# Side-chain chemistry at an antibody interface with a glyoxylase-like hydrolase

A protein surface that mixes exposed aromatic rings with amides and charges poses a double problem: a binder must cover the nonpolar atoms while offering partners to the polar groups it takes from water. The surface here, formed by helices and loops, belongs to an actinomycete glyoxylase-like metal-dependent hydrolase of beta-lactamase superfamily II. All structures and binding outcomes below are computed, and none is measured experimentally.

Target sequence: MLHVASLDLVVAGDVIYNDVHQFLREAQGDGINAWLRAIDAVESLRPRLVVAGHKNKVLDDDARRTIRETREYLTTAATMLAEQTTALDFFNAMLQRFPDRLNPGALWGGATALYA

Starting antibody Fv: VH: EVQLQESGPSLVKPSQTLSLTCSVTGDSINNGLWSWIRKFPGNKLEYMGYISNNGRTYYHPSLKSRISITRDTSKNQHYLQLSSVTTEDTATYYCANFTLDYWGEGTLVTVSA VL: DIVLTQSPATLSVTPGDSVSLSCRASQSIRNYLHWYQQKSHESPRLLIKYANKLESGIPSRFSGSGSGTDFTLSINSVETEDFGMYFCQQASELPFTFGGGTKLEIK

Co-folded model of the target and the binder:
């Protein structure tokens, strides 16, 4: 990730998403906890703006919102992984919780990998 | 703003291969999974399968020996091929996204000698 | 495959009537049931997701209920633009399957 201190800006790559279903194939094994620690590292820089690796182009780059939403998605996914027994159950549960994020195909791709 | 449009021949002879194109505008086909569905005379709908953003496919088990779904990202299109057709394959064919909330206009394909 | 059975096959009503359409699944699908409308010469239009979540832009006279195996689409005060076919679709397992449809027609 890239920190531009003069702009209070972090270019976060795939650590932070902005209103897009997160690519959970990256979260296999202990990957959710590792991702949450990476989010903590971004937050520790106290940015005002975060440029996400995947974003809804019509939304702003507000750091507080995008960090909170990226973390919330991962913690919800961890709960659903413990509760749901099939990829399609996980997909439907996550899609009902986050109905308006872009690219539900990314969610399905991750679900098939996590339940393989 | 995502739009899907089916195209291809409206008449196909038995034993031939049915080939259809779905053209997608307003988004890249790399940003989703894309489905084919058909509607038979008598209003029976059948989910045929999908292709993913990385080219992986799913096919309805009853079609698995005859169906192929492919894509061309440079043209932003995906394709349906159904081989060895019979009159029972006469239907309106739709393309859609994976969650089936955006559908193309549909194209009627008649299989007749 | 999960079989969805819709009833009645045809429902003849006068505009202003309130109606209910039934969809029954051959096994529990929790709330993974979607409803579509299809008018003549049009593609299917999604009305309701997950049994009871009304899609954006769909009139509030449409509502859905049920879970498990028994689901209902309700239309309060049918309008002339509501006539057409209605399909339920399950998203619980692949392949996705559809009901046989209910035709809503003017009496």
């Amino acid at each position: 990730m890239l920190h531009v201190a003069s702009l209070d800006l972090v270019v976060a790559g795939d650590v932070i998403y902005n209103d897009v279903h997160q690519f959970l194939r990256e979260a296999q094994g202990d990957g959710i906890n590792a991702w949450l620690r990476a989010i903590d590292a971004v937050e520790s820089l106290r940015p005002r703006l975060v440029v996400a690796g995947h974003k809804n182009k019509v939304l702003d780059d507000d750091a507080r919102r995008t960090i909170r939403e990226t973390r919330e998605y991962l913690t919800t996914a961890a709960t659903m992984l413990a509760e749901q027994t099939t990829a399609l159950d996980f997909f439907n549960a996550m899609l009902q919780r986050f109905p308006d994020r872009l690219n539900p195909g990314a969610l399905w791709g991750g679900a098939t990998a996590l339940y393989a | 703003e995502v739009q899907l449009q089916e195209s291809g021949p409206s008449l196909v002879k038995p034993s031939q291969t049915l080939s259809l194109t779905c053209s997608v505008t307003g988004d890249s086909i790399n940003n989703g999974l894309w489905s084919w569905i058909r509607k038979f005379p008598g209003n029976k709908l059948e989910y045929m399968g999908y292709i993913s953003n990385n080219g992986r496919t799913y096919y309805h088990p009853s079609l698995k020996s005859r169906i192929s779904i492919t894509r061309d990202t440079s043209k932003n299109q995906h394709y349906l091929q159904l081989s060895s057709v019979t009159t029972e394959d006469t239907a309106t064919y739709y393309c859609a996204n994976f969650t089936l909330d955006y559908w193309g206009e549909g194209t009627l394909v008649t299989v007749s000698a | 495959d999960i079989v969805l059975t819709q009833s009645p096959a045809t429902l003849s009503v006068t505009p202003g009537d309130s109606v209910s359409l039934s969809c029954r699944a051959s096994q529990s699908i929790r709330n993974y049931l979607h409803w579509y409308q299809q008018k003549s010469h049009e593609s299917p239009r999604l009305l309701i997701k997950y049994a009871n979540k009304l899609e954006s832009g769909i009139p509030s006279r449409f509502s859905g209920s049920g879970s498990g195996t028994d689901f209902t689409l309700s239309i309060n005060s049918v309008e002339t633009e509501d006539f057409g076919m209605y399909f339920c679709q399950q998203a619980s397992e692949l392949p996705f399957t559809f009901g046989g449809g209910t035709k809503l027609e003017i009496k």

Numbering is sequential along each chain. Antibody residues carry the prefix VH or VL, and unprefixed residues belong to the target. Each variant is built on and compared with the template, the best design so far.

## VH tyrosine 50 to asparagine and VL leucine 94 to alanine

VH Tyr50, in CDR-H2, lies against Trp108 and hydrogen-bonds to it, while VL Leu94, in CDR-L3, grazes Leu88 and Trp108. The pair is predicted to be severely damaging. No reliable binding geometry emerges, perhaps because both smaller side chains leave the indole uncovered.

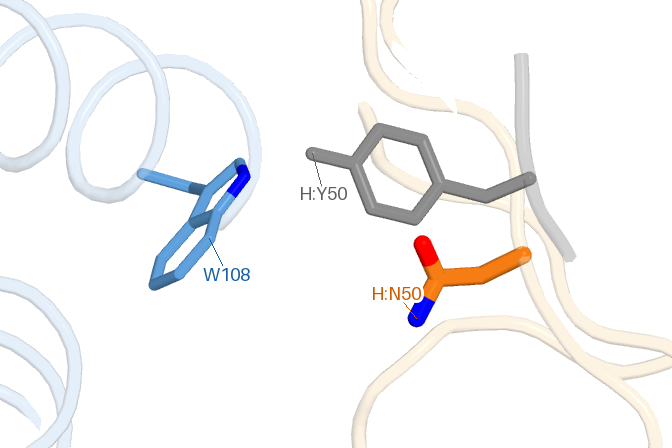
VH tyrosine 50 to asparagine beside Trp108, with the old side chain gray, the new one orange and the target blue. These views use one predicted model apiece and draw its polar contacts as dashes; the description keeps to bonds found in a majority of the models.

## VH tyrosine 50 to phenylalanine and VH phenylalanine 98 to tryptophan

VH Tyr50 shares Trp108 with VH Phe98 of CDR-H3, which also contacts Phe91. Predicted affinity is far lower, and the complex is unresolved. The missing hydroxyl, the larger ring or both could be responsible.

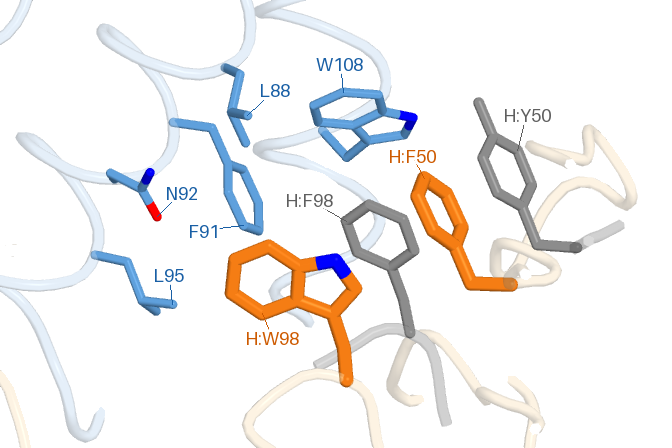
VH tyrosine 50 to phenylalanine and phenylalanine 98 to tryptophan near Phe91 and Trp108.

## VH phenylalanine 98 to leucine and VL glutamate 93 to aspartate

VH Phe98 rests on Phe91 and Trp108, whereas VL Glu93 only brushes Leu88. These changes are predicted to be damaging. Both new residues keep those partners, but VH Thr99 loses Pro104. Leucine may fill the aromatic patch less well than a flat ring.

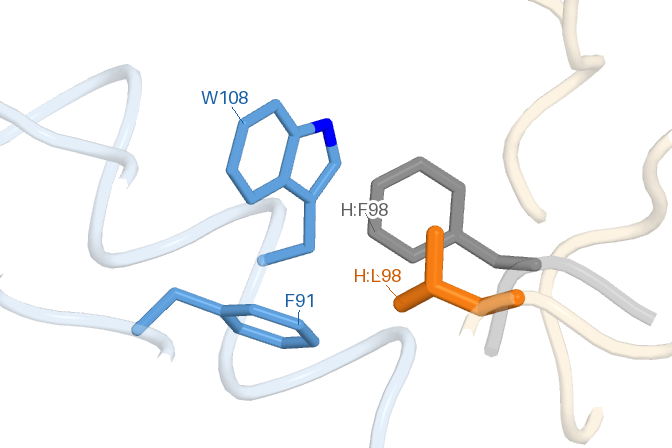
VH phenylalanine 98 to leucine with Phe91 and Trp108.

## VL arginine 30 to histidine and VL tyrosine 32 to histidine

In CDR-L1, VL Arg30 hydrogen-bonds to Gln84 and pairs with Asp89, and VL Tyr32 covers Asp89 and Asn92. The variant has much lower predicted affinity. Its placement is uncertain, but histidine, shorter and mostly neutral, plausibly replaces neither residue well.

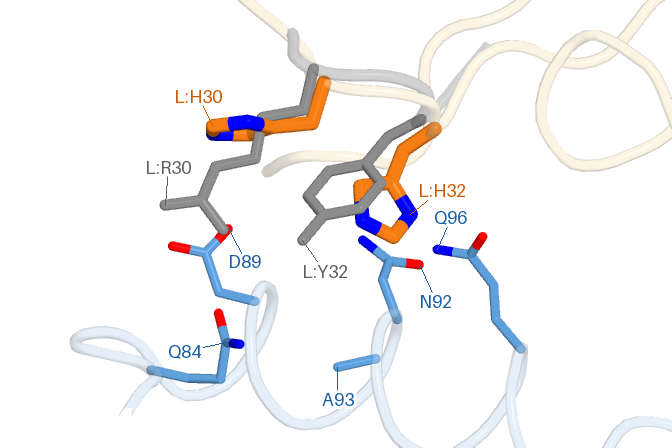
VL arginine 30 and tyrosine 32 to histidine, overlaid on the template pose near Gln84, Asp89 and Asn92.

## VL arginine 30 to asparagine and VL tyrosine 50 to threonine

VL Arg30 supplies the salt bridge to Asp89. VL Tyr50, in CDR-L2, hydrogen-bonds to Asn92 and lies across it and Gln96. The prediction is strongly damaging, with no dependable complex. Losing a charge and a broad ring together probably leaves this helical face poorly engaged.

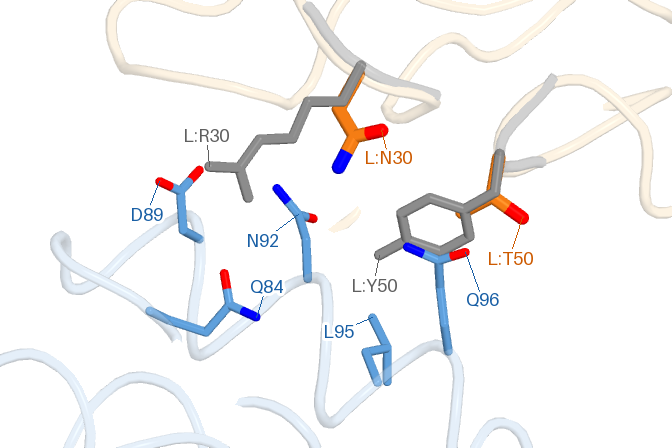
VL arginine 30 to asparagine and tyrosine 50 to threonine, overlaid on the template pose near Asp89, Asn92 and Gln96.

## VH asparagine 54 to glutamate and VL lysine 53 to arginine

Neither VH Asn54 in CDR-H2 nor VL Lys53 in CDR-L2 has a steady target contact. The combination is predicted to be advantageous and becomes the template. VH Glu54 forms a salt bridge with Arg25, VL Arg53 meets Gln96 and hydrogen-bonds to its backbone, and VL Leu94 settles onto Trp108. Added polar reach at either edge could explain the gain.

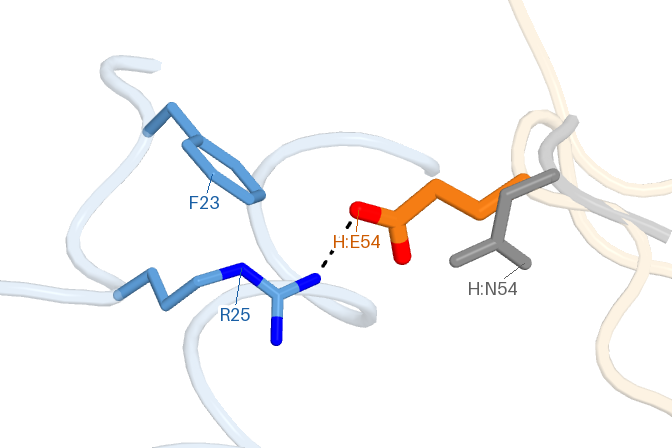
VH asparagine 54 to glutamate near Phe23 and Arg25.

## VH isoleucine 29 to leucine and VH threonine 99 to isoleucine

VH Ile29, in CDR-H1, has no lasting contact, while VH Thr99 sits against Phe91 and Pro104. Predicted affinity is higher, and both changes carry forward. VH Leu29 skims His54, and VH Ile99 keeps threonine's partners, whose nonpolar rings may prefer a hydrocarbon to a hydroxyl. VL Arg53 adds a hydrogen bond to Gln96, although the VH Glu54 salt bridge lapses.

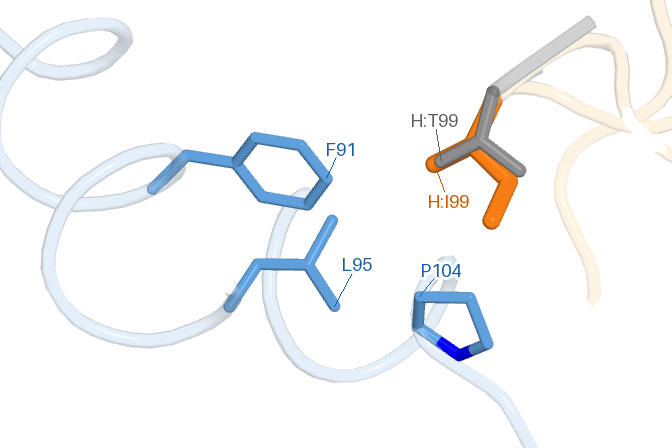
VH threonine 99 to isoleucine among Phe91, Leu95 and Pro104.

## VH arginine 56 to asparagine and VL asparagine 31 to glutamate

VH Arg56, in CDR-H2, presses against the like-charged Arg25, and VL Asn31 hydrogen-bonds to Gln96. The changes are predicted to be tolerated, and the template stays. VH Asn56 scarcely reaches Arg25, and VL Glu31 keeps the Gln96 bond with added packing. Any benefit may be offset by VL Tyr32 losing a hydrogen bond to Asp89.

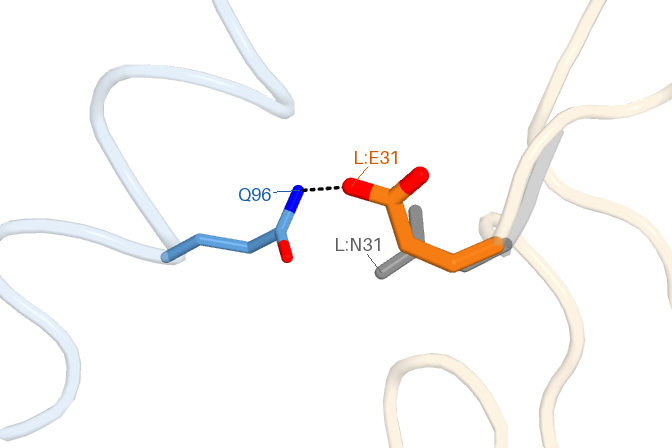
VL asparagine 31 to glutamate beside Gln96.

## VH glutamate 54 to arginine and VL asparagine 31 to serine

In the template, VH Glu54 just grazes Phe23 and VL Asn31 bonds to Gln96. Predicted affinity falls sharply. VL Ser31 retains that bond, but VH Arg54 lies against Arg25, suggesting charge repulsion. VL Lys49 gains bonds to Pro99 and Asp100, while VL Tyr32 and VL Arg53 lose theirs to Asp89 and Gln96.

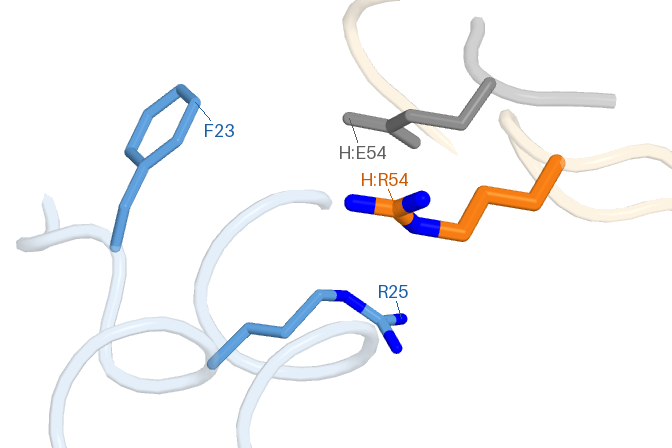
VH glutamate 54 to arginine near Phe23 and Arg25.

## VH asparagine 31 to threonine and VH arginine 56 to isoleucine

VH Asn31, in CDR-H1, lightly touches Asn103 and Gly105, and VH Arg56 adjoins Arg25. Predicted affinity is essentially unchanged, so the template stands. Neither replacement holds a target contact, implying that the original contacts contribute little overall.

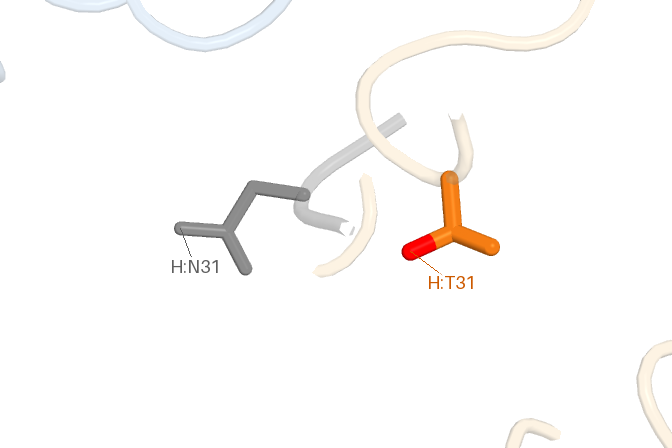
VH asparagine 31 to threonine, with the template overlaid on the new pose and no target residue close enough to draw.

## VH glycine 32 to proline and VH arginine 56 to lysine

VH Gly32 makes marginal contact with Asn103, while VH Arg56 leans on Arg25. This pair is predicted to be tolerated but is not adopted. Both positions disengage, and VL Tyr32 and VL Arg53 lose hydrogen bonds to Asp89 and Gln96, which thus appear dispensable.

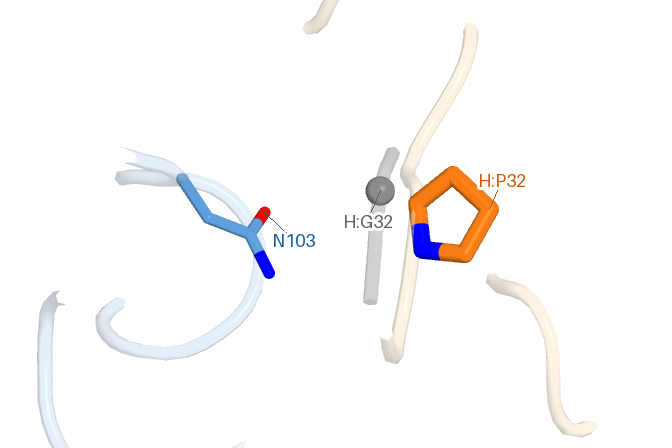
VH glycine 32 to proline near Asn103.

## VH glycine 32 to serine and VL asparagine 31 to aspartate

VH Gly32 borders Asn103, and VL Asn31 is bonded to Gln96. Here the changes are predicted to be highly damaging. VH Ser32 brushes Gly105, VL Asp31 barely reaches Gln96, and VL Tyr32 loses its Asp89 bond, although VH Glu54 regains its salt bridge. The missing Gln96 bond may contribute, but the contacts hardly explain so large a loss.

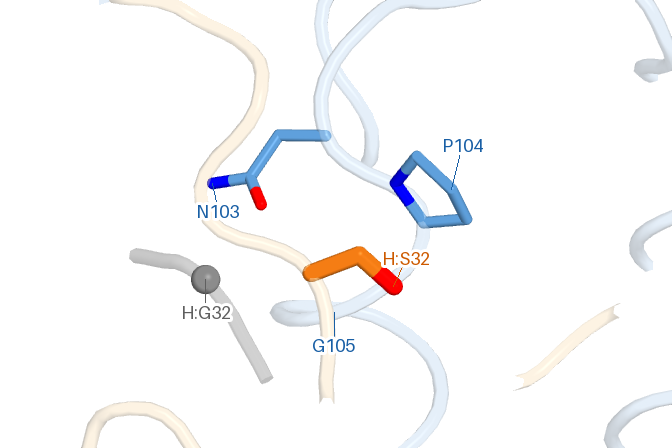
VH glycine 32 to serine near Asn103, Pro104 and Gly105.

## VH leucine 33 to valine and VL lysine 49 to arginine

VH Leu33, in CDR-H1, covers Gly105 and Trp108, while the framework residue VL Lys49 grazes Pro99. With higher predicted affinity, this variant becomes the template. VH Val33 keeps both partners and VL Arg49 hydrogen-bonds to the Pro99 backbone, though VL Arg53 loses a Gln96 bond. A closer fit to the helix or the new backbone bond could underlie the gain.

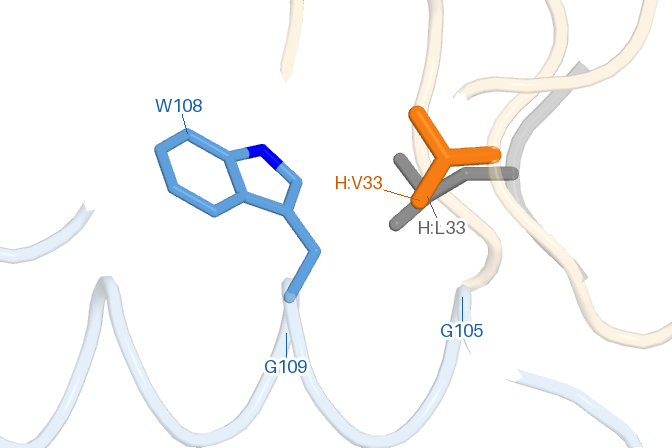
VH leucine 33 to valine facing Gly105, Trp108 and Gly109.

## VH leucine 29 to isoleucine and VL asparagine 31 to lysine

VH Leu29 now skims His54, Lys55 and Asn103, and VL Asn31 still bonds to Gln96. Predicted affinity is lower. Neither new side chain holds a target contact, so either loss may matter.

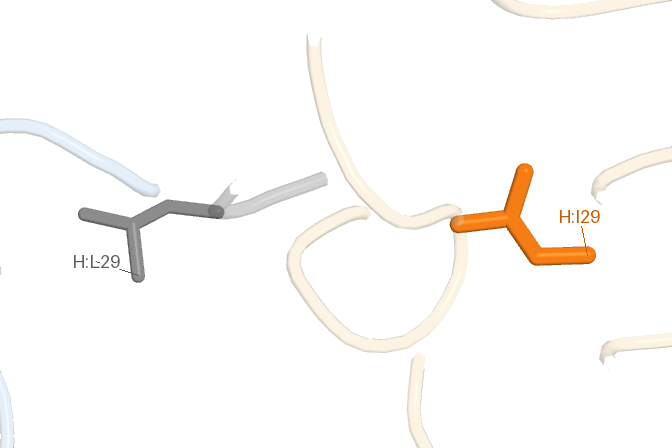
VH leucine 29 to isoleucine, with the template overlaid on the new pose and no target residue close enough to draw.

## VH valine 33 to isoleucine and VL arginine 30 to serine

VH Val33 sits on Gly105 and Trp108, while VL Arg30 by now only brushes Gln84 and Asp89. The variant is predicted to be damaging. VH Ile33 keeps the same partners and VL Ser30 has none. Extra bulk against the helix, or less positive charge near Asp89, may be the cost.

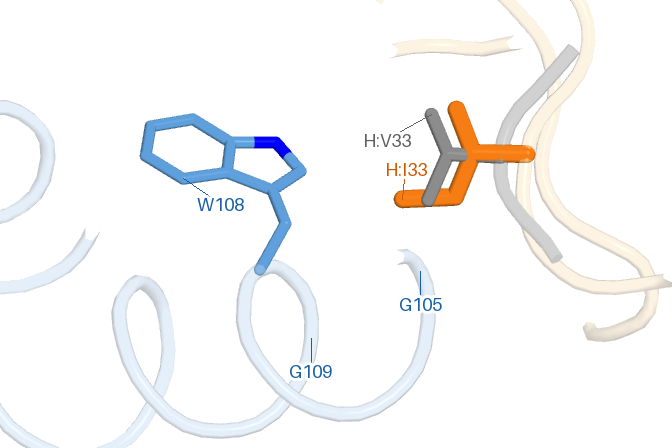
VH valine 33 to isoleucine facing Gly105, Trp108 and Gly109.

## VL asparagine 31 to tyrosine and VL arginine 49 to methionine

VL Asn31 hydrogen-bonds to Gln96, and VL Arg49 to the Pro99 backbone. Predicted affinity drops. VL Tyr31 merely grazes Gln96 and VL Met49 grazes Leu95, probably a poor exchange for the hydrogen bonds.

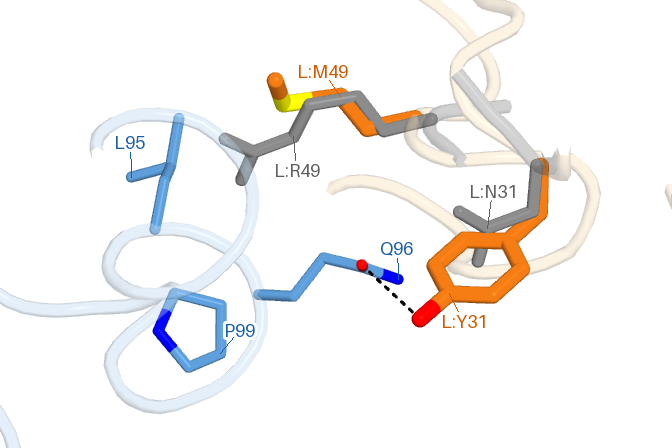
VL asparagine 31 to tyrosine and arginine 49 to methionine near Leu95, Gln96 and Pro99.

## What the target asks of a binder

The best design carries VH Leu29, Val33, Glu54 and Ile99 with VL Arg49 and Arg53. Its interface is confidently modelled, and its predicted affinity is far higher than at the start.

Final sequence: VH: EVQLQESGPSLVKPSQTLSLTCSVTGDSLNNGVWSWIRKFPGNKLEYMGYISNEGRTYYHPSLKSRISITRDTSKNQHYLQLSSVTTEDTATYYCANFILDYWGEGTLVTVSA VL: DIVLTQSPATLSVTPGDSVSLSCRASQSIRNYLHWYQQKSHESPRLLIRYANRLESGIPSRFSGSGSGTDFTLSINSVETEDFGMYFCQQASELPFTFGGGTKLEIK

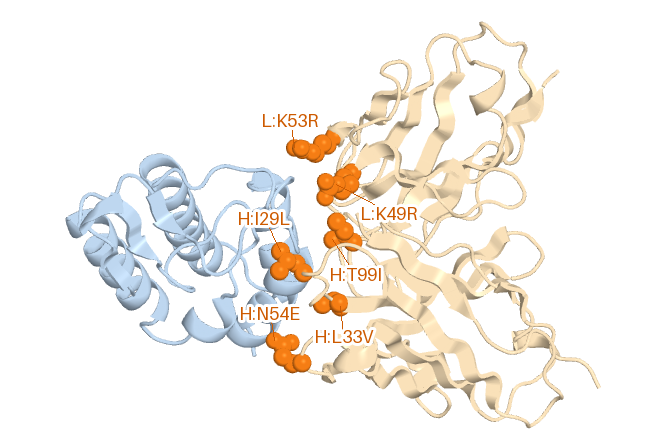
The final complex, target pale blue and binder pale orange, with side chains that differ from the start as orange spheres.

Because the changes come in pairs, individual preferences remain inferences. The predictions favor aromatic cover for Phe91 and Trp108, supplied by VH Tyr50 and Phe98, with compact aliphatic residues alongside: VH Val33 against Gly105, VH Ile99 against Pro104 and VL Leu94 against Trp108.

On the polar face, they favor VL Tyr32 and Tyr50 over Asn92, with VL Ala91 bonding to it through the backbone and VL Phe96 covering nearby Leu88. VL position 31 suits asparagine or glutamate bonded to Gln96, although that bond alone is no guarantee. At the edges, the favored arrangement is VH Glu54 opposite Arg25, VL Arg49 and Arg53 by Pro99, and VL Arg30 near Asp89, while VH position 56 is permissive.

The predictions argue against replacing the central aromatic residues, placing arginine at VH position 54, or giving up the hydrogen bonds to Gln96 from VL position 31 and to the Pro99 backbone.